Substitutions in a minibinder against a Steroidobacteraceae ATPase domain

A phenylalanine on one of the target's helices marked the site, forming a nonpolar patch with nearby valines amid many charged side chains. The target was a histidine kinase/HSP90-like ATPase domain-containing protein from Steroidobacteraceae, possibly represented by a single domain, and the binder was a 64-residue minibinder. All structures were predicted, and the binding outcomes were computed from them rather than measured.

Target sequence: MSWNVAHRMTPESSEREIFSYSGAVSAGIVGATGESLRARLAMLNVESQRARKVFSSFVELAYNIIHHGEPEGARDVKIVRCGSIAVWEAGQRYHLRSQSLISAVNAPPIRQRLQALRDLTPEQIRFEFRLRLTNLQYAADDSPNGGAGLGLLTIARNAAEPIDFELSPVPSHDGRLQLIIHTVIQ

Starting binder sequence: MDDSEEDEEERIREFRRLIRQLYAKYDDDDDIDAIDELFYTFFDAVSRGNPEALDILRELVNKE

Here is the predicted structure of the unmutated complex.
Amino acid sequence: MSWNVAHRMTPESSEREIFSYSGAVSAGIVGATGESLRARLAMLNVESQRARKVFSSFVELAYNIIHHGEPEGARDVKIVRCGSIAVWEAGQRYHLRSQSLISAVNAPPIRQRLQALRDLTPEQIRFEFRLRLTNLQYAADDSPNGGAGLGLLTIARNAAEPIDFELSPVPSHDGRLQLIIHTVIQ
Amino acid sequence: MDDSEEDEEERIREFRRLIRQLYAKYDDDDDIDAIDELFYTFFDAVSRGNPEALDILRELVNKE
Repeated sequence: MSWNVAHRMTPESSEREIFSYSGAVSAGIVGATGESLRARLAMLNVESQRARKVFSSFVELAYNIIHHGEPEGARDVKIVRCGSIAVWEAGQRYHLRSQSLISAVNAPPIRQRLQALRDLTPEQIRFEFRLRLTNLQYAADDSPNGGAGLGLLTIARNAAEPIDFELSPVPSHDGRLQLIIHTVIQ
Repeated sequence: MDDSEEDEEERIREFRRLIRQLYAKYDDDDDIDAIDELFYTFFDAVSRGNPEALDILRELVNKE
């Protein structure tokens, strides 16, 4: 067997990991992990504007898991959704990647939304963000699709390039898909 | 007990709603940066249940 150092080092050979979390994601976990992320950004002297964008994108990715992730495990008192979020630096840019499982029923509208966002220019994203805010002044997080749309628009607004994503079937799971979202902040 | 977790979710939902109201009022890059700073600096206090943090944001939303 010869899977070697070169195979596992791309693109990690020039990367600096800033933060990662894997497990259950709840409002309390977002609070705790957000605090840890903020402390690490400060320790690494990340420029203020970039740190704010990384932080807000992190929070919105975490809430995407909370709102759309498939429940996992038993929880007597609340629904628990699991996933992971990683933050790293490469080539003077900041990367965020989230991973979660979603149901096959929810996959088509999520795929359509992410594809639409990926196809927008930065100017179109700013216009869409403002349009949705002014039209949904009270119900930003109440709507199943409206709230998630505003969170993804926040991530897209912060991004240096179009949001990337992958939706793929998970072997051995009954019709669930793995959702990976990747965004880059400059 | 369960009420405490629901309260945290409600506080964060209200916080995100208030931040989005500020984004709706202000559109230039300097204002957006200032609102990003509010989100960055106030998130922890709101998450932990500091009641003054939400009151400050409500005052900012209602500012002329």

The binder's first helix ran past target A27, Y63 and L133, while its second laid F39, Y40 and F43 around target F55. Each variant carried substitutions in the binder and was compared with the working design, the best sequence up to that point.

R20Q+F43E altered both helices. Binder R20 had formed a salt bridge with target E60 and lain against L133 and L150, while binder F43 had covered target V30, G31, F55 and V59. The pair was predicted to impair binding severely, and no reliable complex emerged. Glutamine cannot form a salt bridge, and glutamate is costly to bury in a nonpolar patch, so either could have been responsible.

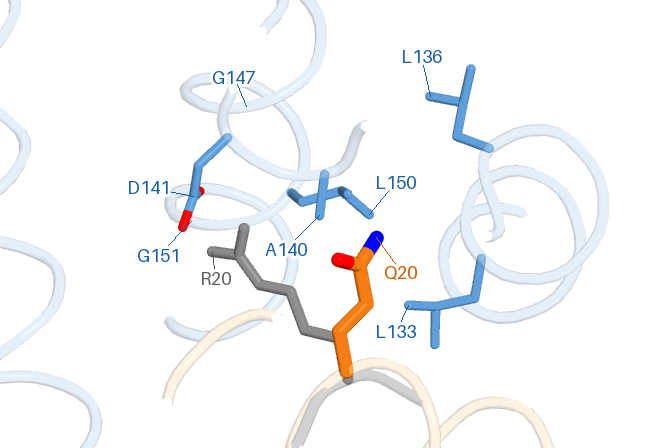
R20Q laid onto the earlier design's pose near target L133, G147, L150 and G151, with the old side chain gray, the new one orange and target residues blue. These views use one predicted model apiece and draw its polar contacts as dashes; the description keeps to bonds found in a majority of the models.

E9R reversed the charge of a first-helix residue that rested against target A27. This variant underperformed in silico. The arginine only grazed A27, a small change that did not by itself explain the result.

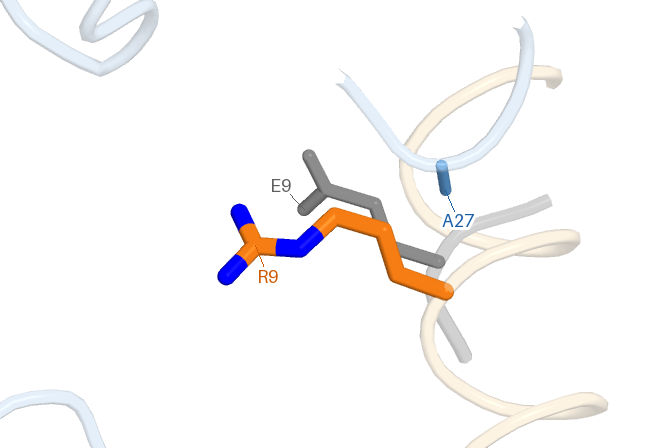
E9R beside target A27.

F43L replaced the second-helix ring covering target V30, G31, F55 and V59 with a smaller aliphatic group. It was predicted to be highly damaging, and the binder could no longer be placed with confidence. Since leucine is also nonpolar, the patch probably required the size or flat shape of phenylalanine as well.

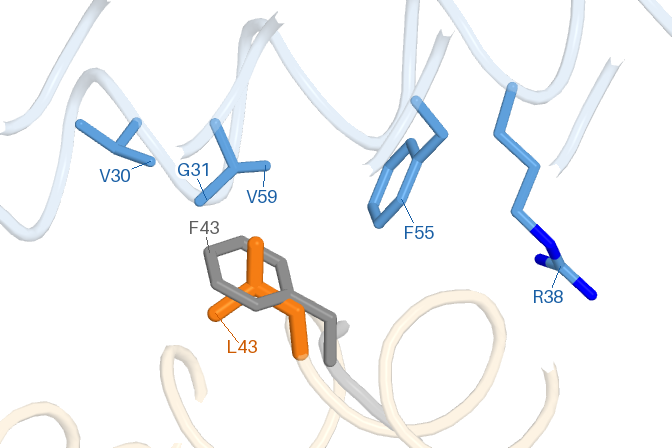
F43L among target V30, G31, R38, F55 and V59.

Y23F+D36E combined two conservative substitutions. Binder Y23, in the first helix, had leaned on target F129 and R157, and binder D36, in the second, had touched target R52 and paired with R157. The variant underperformed by a wide margin in silico and gave no dependable pose. Removing a hydroxyl and lengthening an acid may have upset a close fit around target R157, but their effects could not be separated.

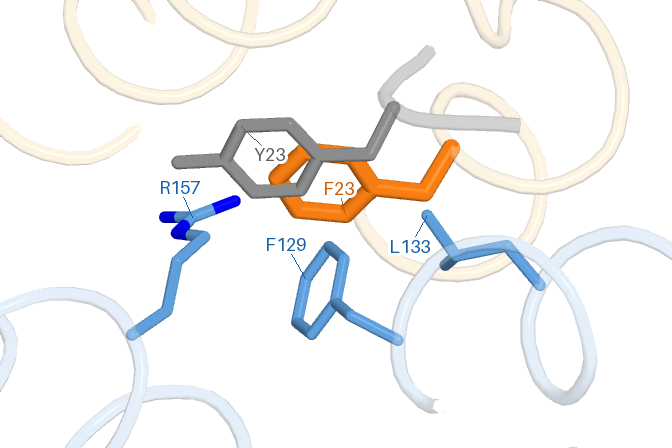
Y23F near target F129, L133 and R157.

I32E put an acid at a second-helix position that had only brushed target R157. It was predicted to be tolerated, with no clear gain, and was not kept. The glutamate formed salt bridges with target R126, R130 and R157, and binder I12, A24 and T41 gained contacts elsewhere. The attraction of these ion pairs may have been offset by the cost of shedding water.

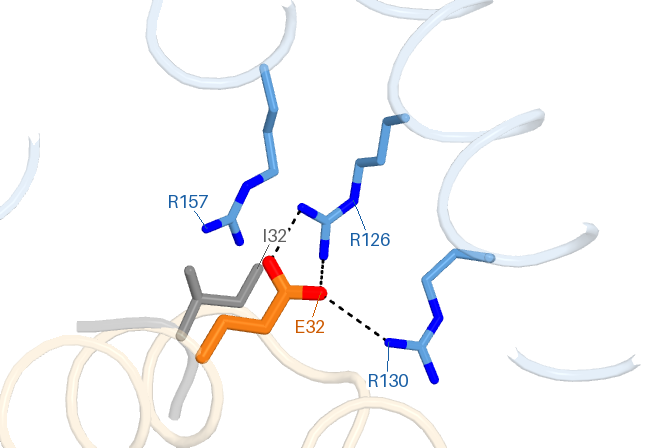
I32E facing target R126, R130 and R157.

R16L replaced a first-helix arginine that paired with target E60 and lay against Y63. The substitution was predicted to improve binding and entered the working design. Leucine retained the contact with target Y63 without the salt bridge, and binder D36 gained an ion pair with target K53. A nonpolar contact with the tyrosine ring was probably sufficient here, since binder R20 already supplied a partner for target E60.

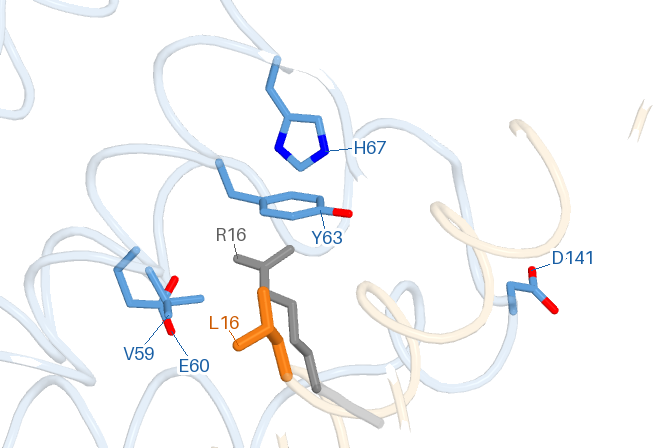
R16L near target V59, E60, Y63 and H67.

L16R+D27P restored that arginine and altered the loop between the binder's helices. Binder L16 had contacted target Y63, while binder D27 had formed a salt bridge with target R130 and a backbone hydrogen bond to R126. The combination was predicted to be very damaging. Binder R16 regained target E60 as binder R20 lost it, the proline scarcely reached target R130, and binder D36 switched from target K53 to R157. Proline lacks both a charge and an amide hydrogen and may have loosened the loop's hold, although it was not tested alone.

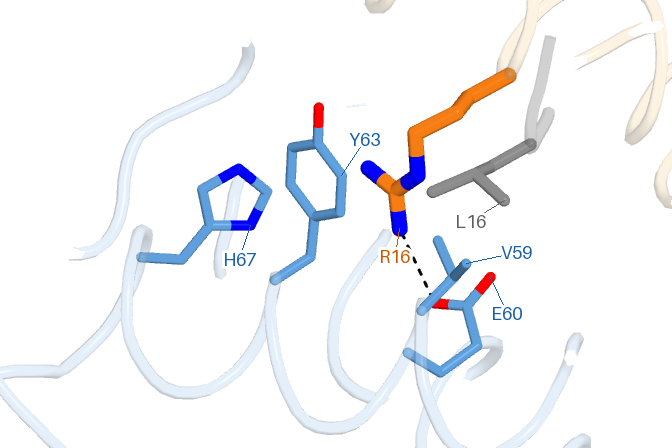
L16R near target V59, E60, Y63 and H67.

Y23R+T41D changed the binder tyrosine lying against target F129 and R157, along with a second-helix threonine that had no stable contact. This variant fell far short of the working design in silico. Binder R23 still touched target F129 but not R157, binder D41 hardly met target R38, and binder D36 lost its pairing with target K53. Repulsion between the new arginine and target R157 was plausible, but the aspartate could also have contributed.

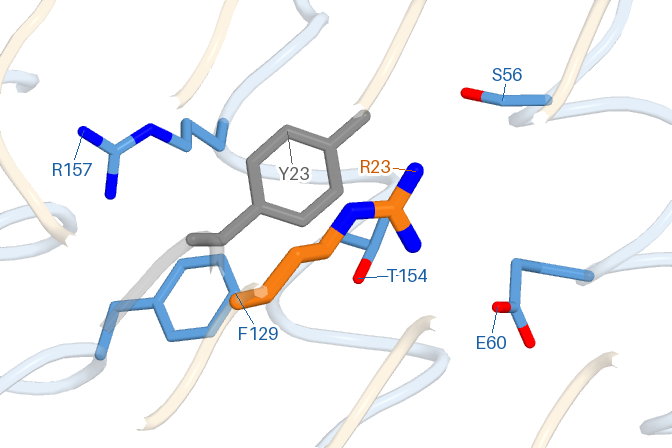
Y23R near target S56, E60, F129, T154 and R157.

D44V+E64N removed two binder acids. D44, in the second helix, had sat close to the like-charged target E35, whereas the terminal E64 had made no lasting contact. The pair was predicted to be advantageous, and both substitutions were carried forward. Binder V44 settled against target E35 and R38, while binder N64 remained unengaged. Exchanging repulsion for contact with the nonpolar stems of those side chains was the likelier explanation, though neither substitution was isolated.

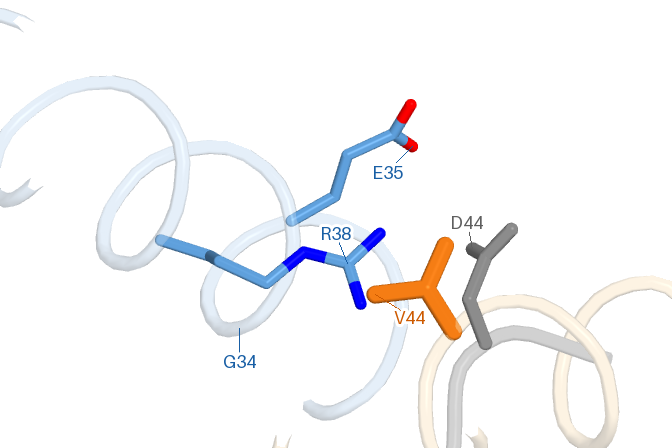
D44V beside target G34, E35 and R38.

R13F+D36L introduced a nonpolar residue into each helix. Binder R13 had been at the margin of target Y63, and binder D36 had touched target R52 and paired with K53. Together the substitutions were predicted to impair binding greatly. The phenylalanine remained peripheral, the leucine lay against target R52 and K53 without balancing their charge, and binder Y23 lost contact with target R157. This basic stretch may have preferred an acid, though R13F could not be excluded as a cause.

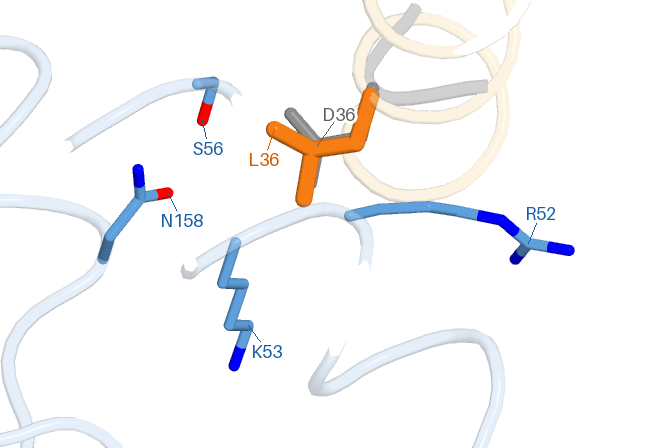
D36L near target R52, K53, S56 and N158.

L16R was then applied alone, replacing the leucine against target Y63 in a working design that now included D44V+E64N. It was predicted to be tolerated, and leucine was retained. The pose shifted: binder R16 touched target Y63 and took E60 from binder R20, while binder I12 lost target A27 and binder Y23 replaced A24 against target L133. The two arginines appeared to compete for one acid. Leucine's earlier advantage thus seemed to depend on context, and the proline became the stronger suspect in L16R+D27P.

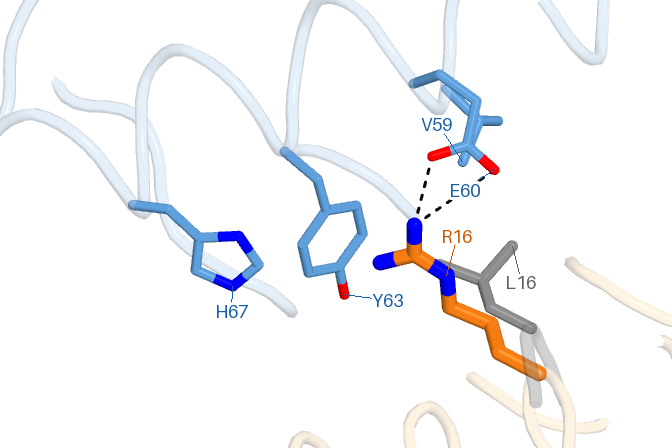
L16R near target V59, E60, Y63 and H67.

E9R+L16R placed arginines at the binder positions contacting target A27 and Y63, respectively. The variant performed about as well as the working design in silico and was not adopted. Binder R9 only skimmed target A27, and binder R16 again displaced R20 from target E60, with binder F43 now reaching target Y63. The contacts did not reveal why E9R was accommodated here after its earlier predicted penalty.

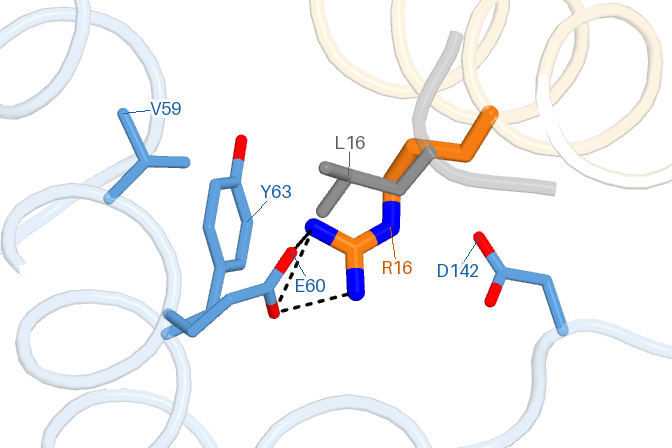
L16R near target V59, E60, Y63 and D142.

R20M+D36T neutralized a charge on each helix. Binder R20 had paired with target E60 and lain along L133 and L150, while binder D36 had met target R52 and paired with K53. A severe impairment of binding was predicted, with no trustworthy pose. Methionine could mimic the stem of arginine but not its charged tip, and threonine offered no charge to the basic target residues; either loss might have mattered.

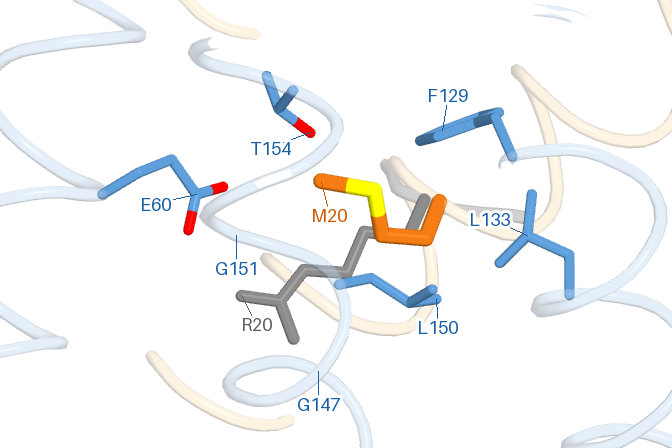
R20M near target E60, F129, L133, L150 and T154.

L16R+I32E replaced the binder leucine against target Y63 and the isoleucine that lightly touched target K53, R126 and R157. The pair was predicted to be tolerated and left the working design unchanged. Binder E32 again bridged to target R126, R130 and R157, binder R16 took target E60, and binder R20 turned to target D141. The added ion pairs may have been offset by desolvation or by lost contacts at binder I12 and D27.

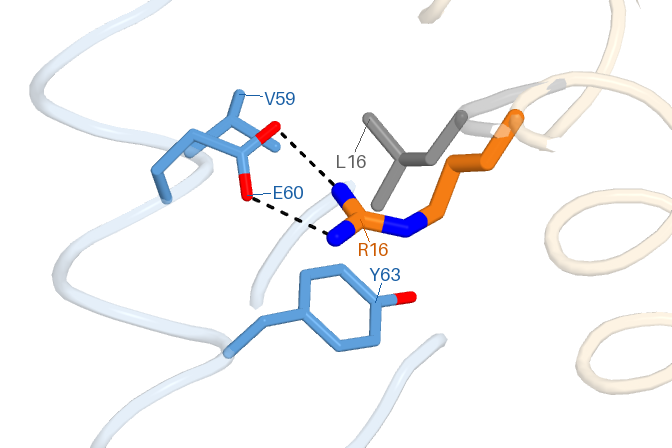
L16R near target V59, E60 and Y63.

A24I+D36E enlarged the first-helix alanine against target L133 and the aspartate beside target R52 and K53. In silico, the variant underperformed. Binder I24 reached target Q137 as well as L133, and binder E36 hydrogen-bonded to target S56 and paired with R157. However, binder E9 and I12 lost target A27, and binder L16 lost target Y63. One or both larger side chains may have levered the first helix away.

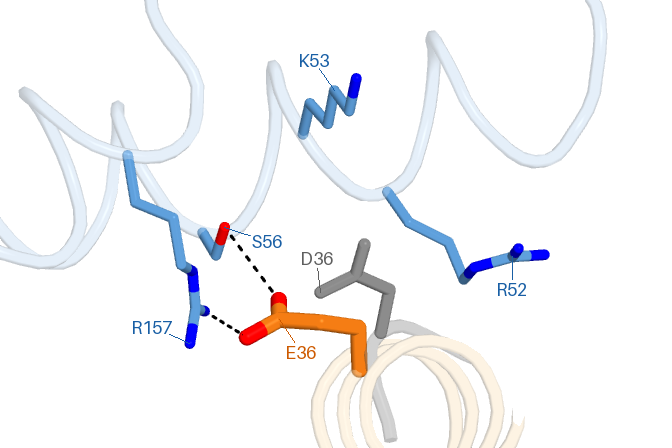
D36E near target R52, K53, S56 and R157.

E9I+I32A changed the binder glutamate against target A27 and the isoleucine at the fringe of target K53, R126 and R157. It was predicted to be tolerated but was not carried forward. Binder I9 and A32 made only faint contact with target A27 and R157, respectively. Binder R13 and Y23 gained hydrogen bonds to target Y63 and R157, while binder D29 and D36 lost salt bridges, changes that may have roughly cancelled.

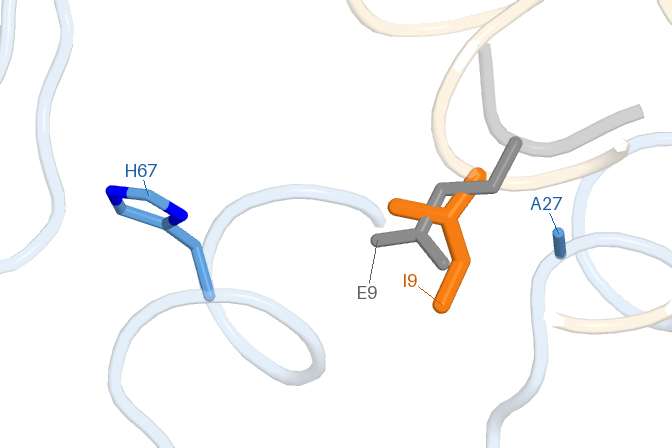
E9I near target A27 and H67.

E8I+D33E replaced a first-helix glutamate resting on target A27 and lengthened a second-helix aspartate hydrogen-bonded to target Q49. This variant outperformed the working design in silico, and both substitutions were kept. Binder I8 covered target G28 as well as A27, and binder E33 preserved the interaction with target Q49, although binder D27 lost its hydrogen bond to target R126 and binder D36 its pairing with target K53. Isoleucine probably suited the flat alanine and glycine surface, but D33E may have shared in the gain.

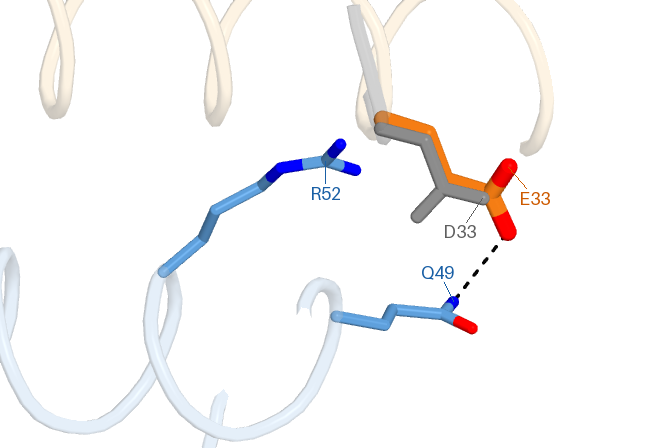
D33E near target Q49 and R52.

That variant was the best design overall. It carried E8I+R16L+D33E+D44V+E64N, had a confidently modelled interface, and far outperformed the starting binder in silico.

Final binder sequence: MDDSEEDIEERIREFLRLIRQLYAKYDDDDDIEAIDELFYTFFVAVSRGNPEALDILRELVNKN

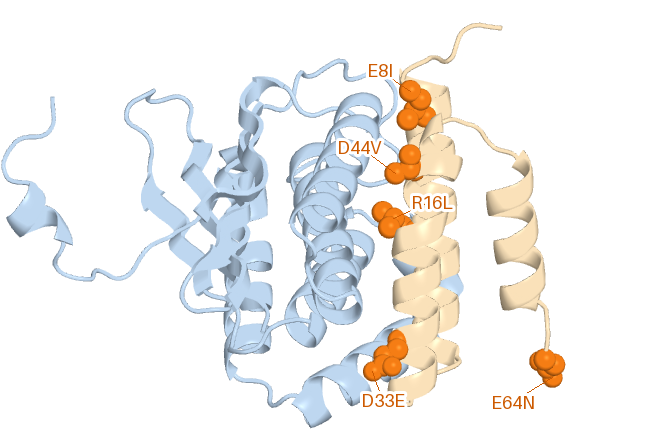
The final complex, with the target pale blue, the binder pale orange and the side chains that differ from the start shown as orange spheres.

The predictions favored an aromatic core of binder F39, Y40 and F43 around target F55. The evidence was most direct for F43, where even leucine was predicted to be highly damaging; F39 and Y40 were never varied. Around this core they favored aliphatic residues, with binder I8 over target A27 and G28, binder V44 rather than an acid beside target E35, and, depending on context, binder L16 against target Y63.

They also favored retaining binder R20 between target E60 and L133, binder Y23 against target F129 and R157, a small binder A24, and the short acids D27 and D36 facing target R130 and R52, respectively. Every variant that altered these residues underperformed in silico, although each carried a second substitution. The changes to avoid were therefore shrinking or charging the aromatic core and, less certainly, placing proline in the loop or disturbing the residues around target L133 and R157. Extra salt bridges from binder position 32 brought no predicted benefit.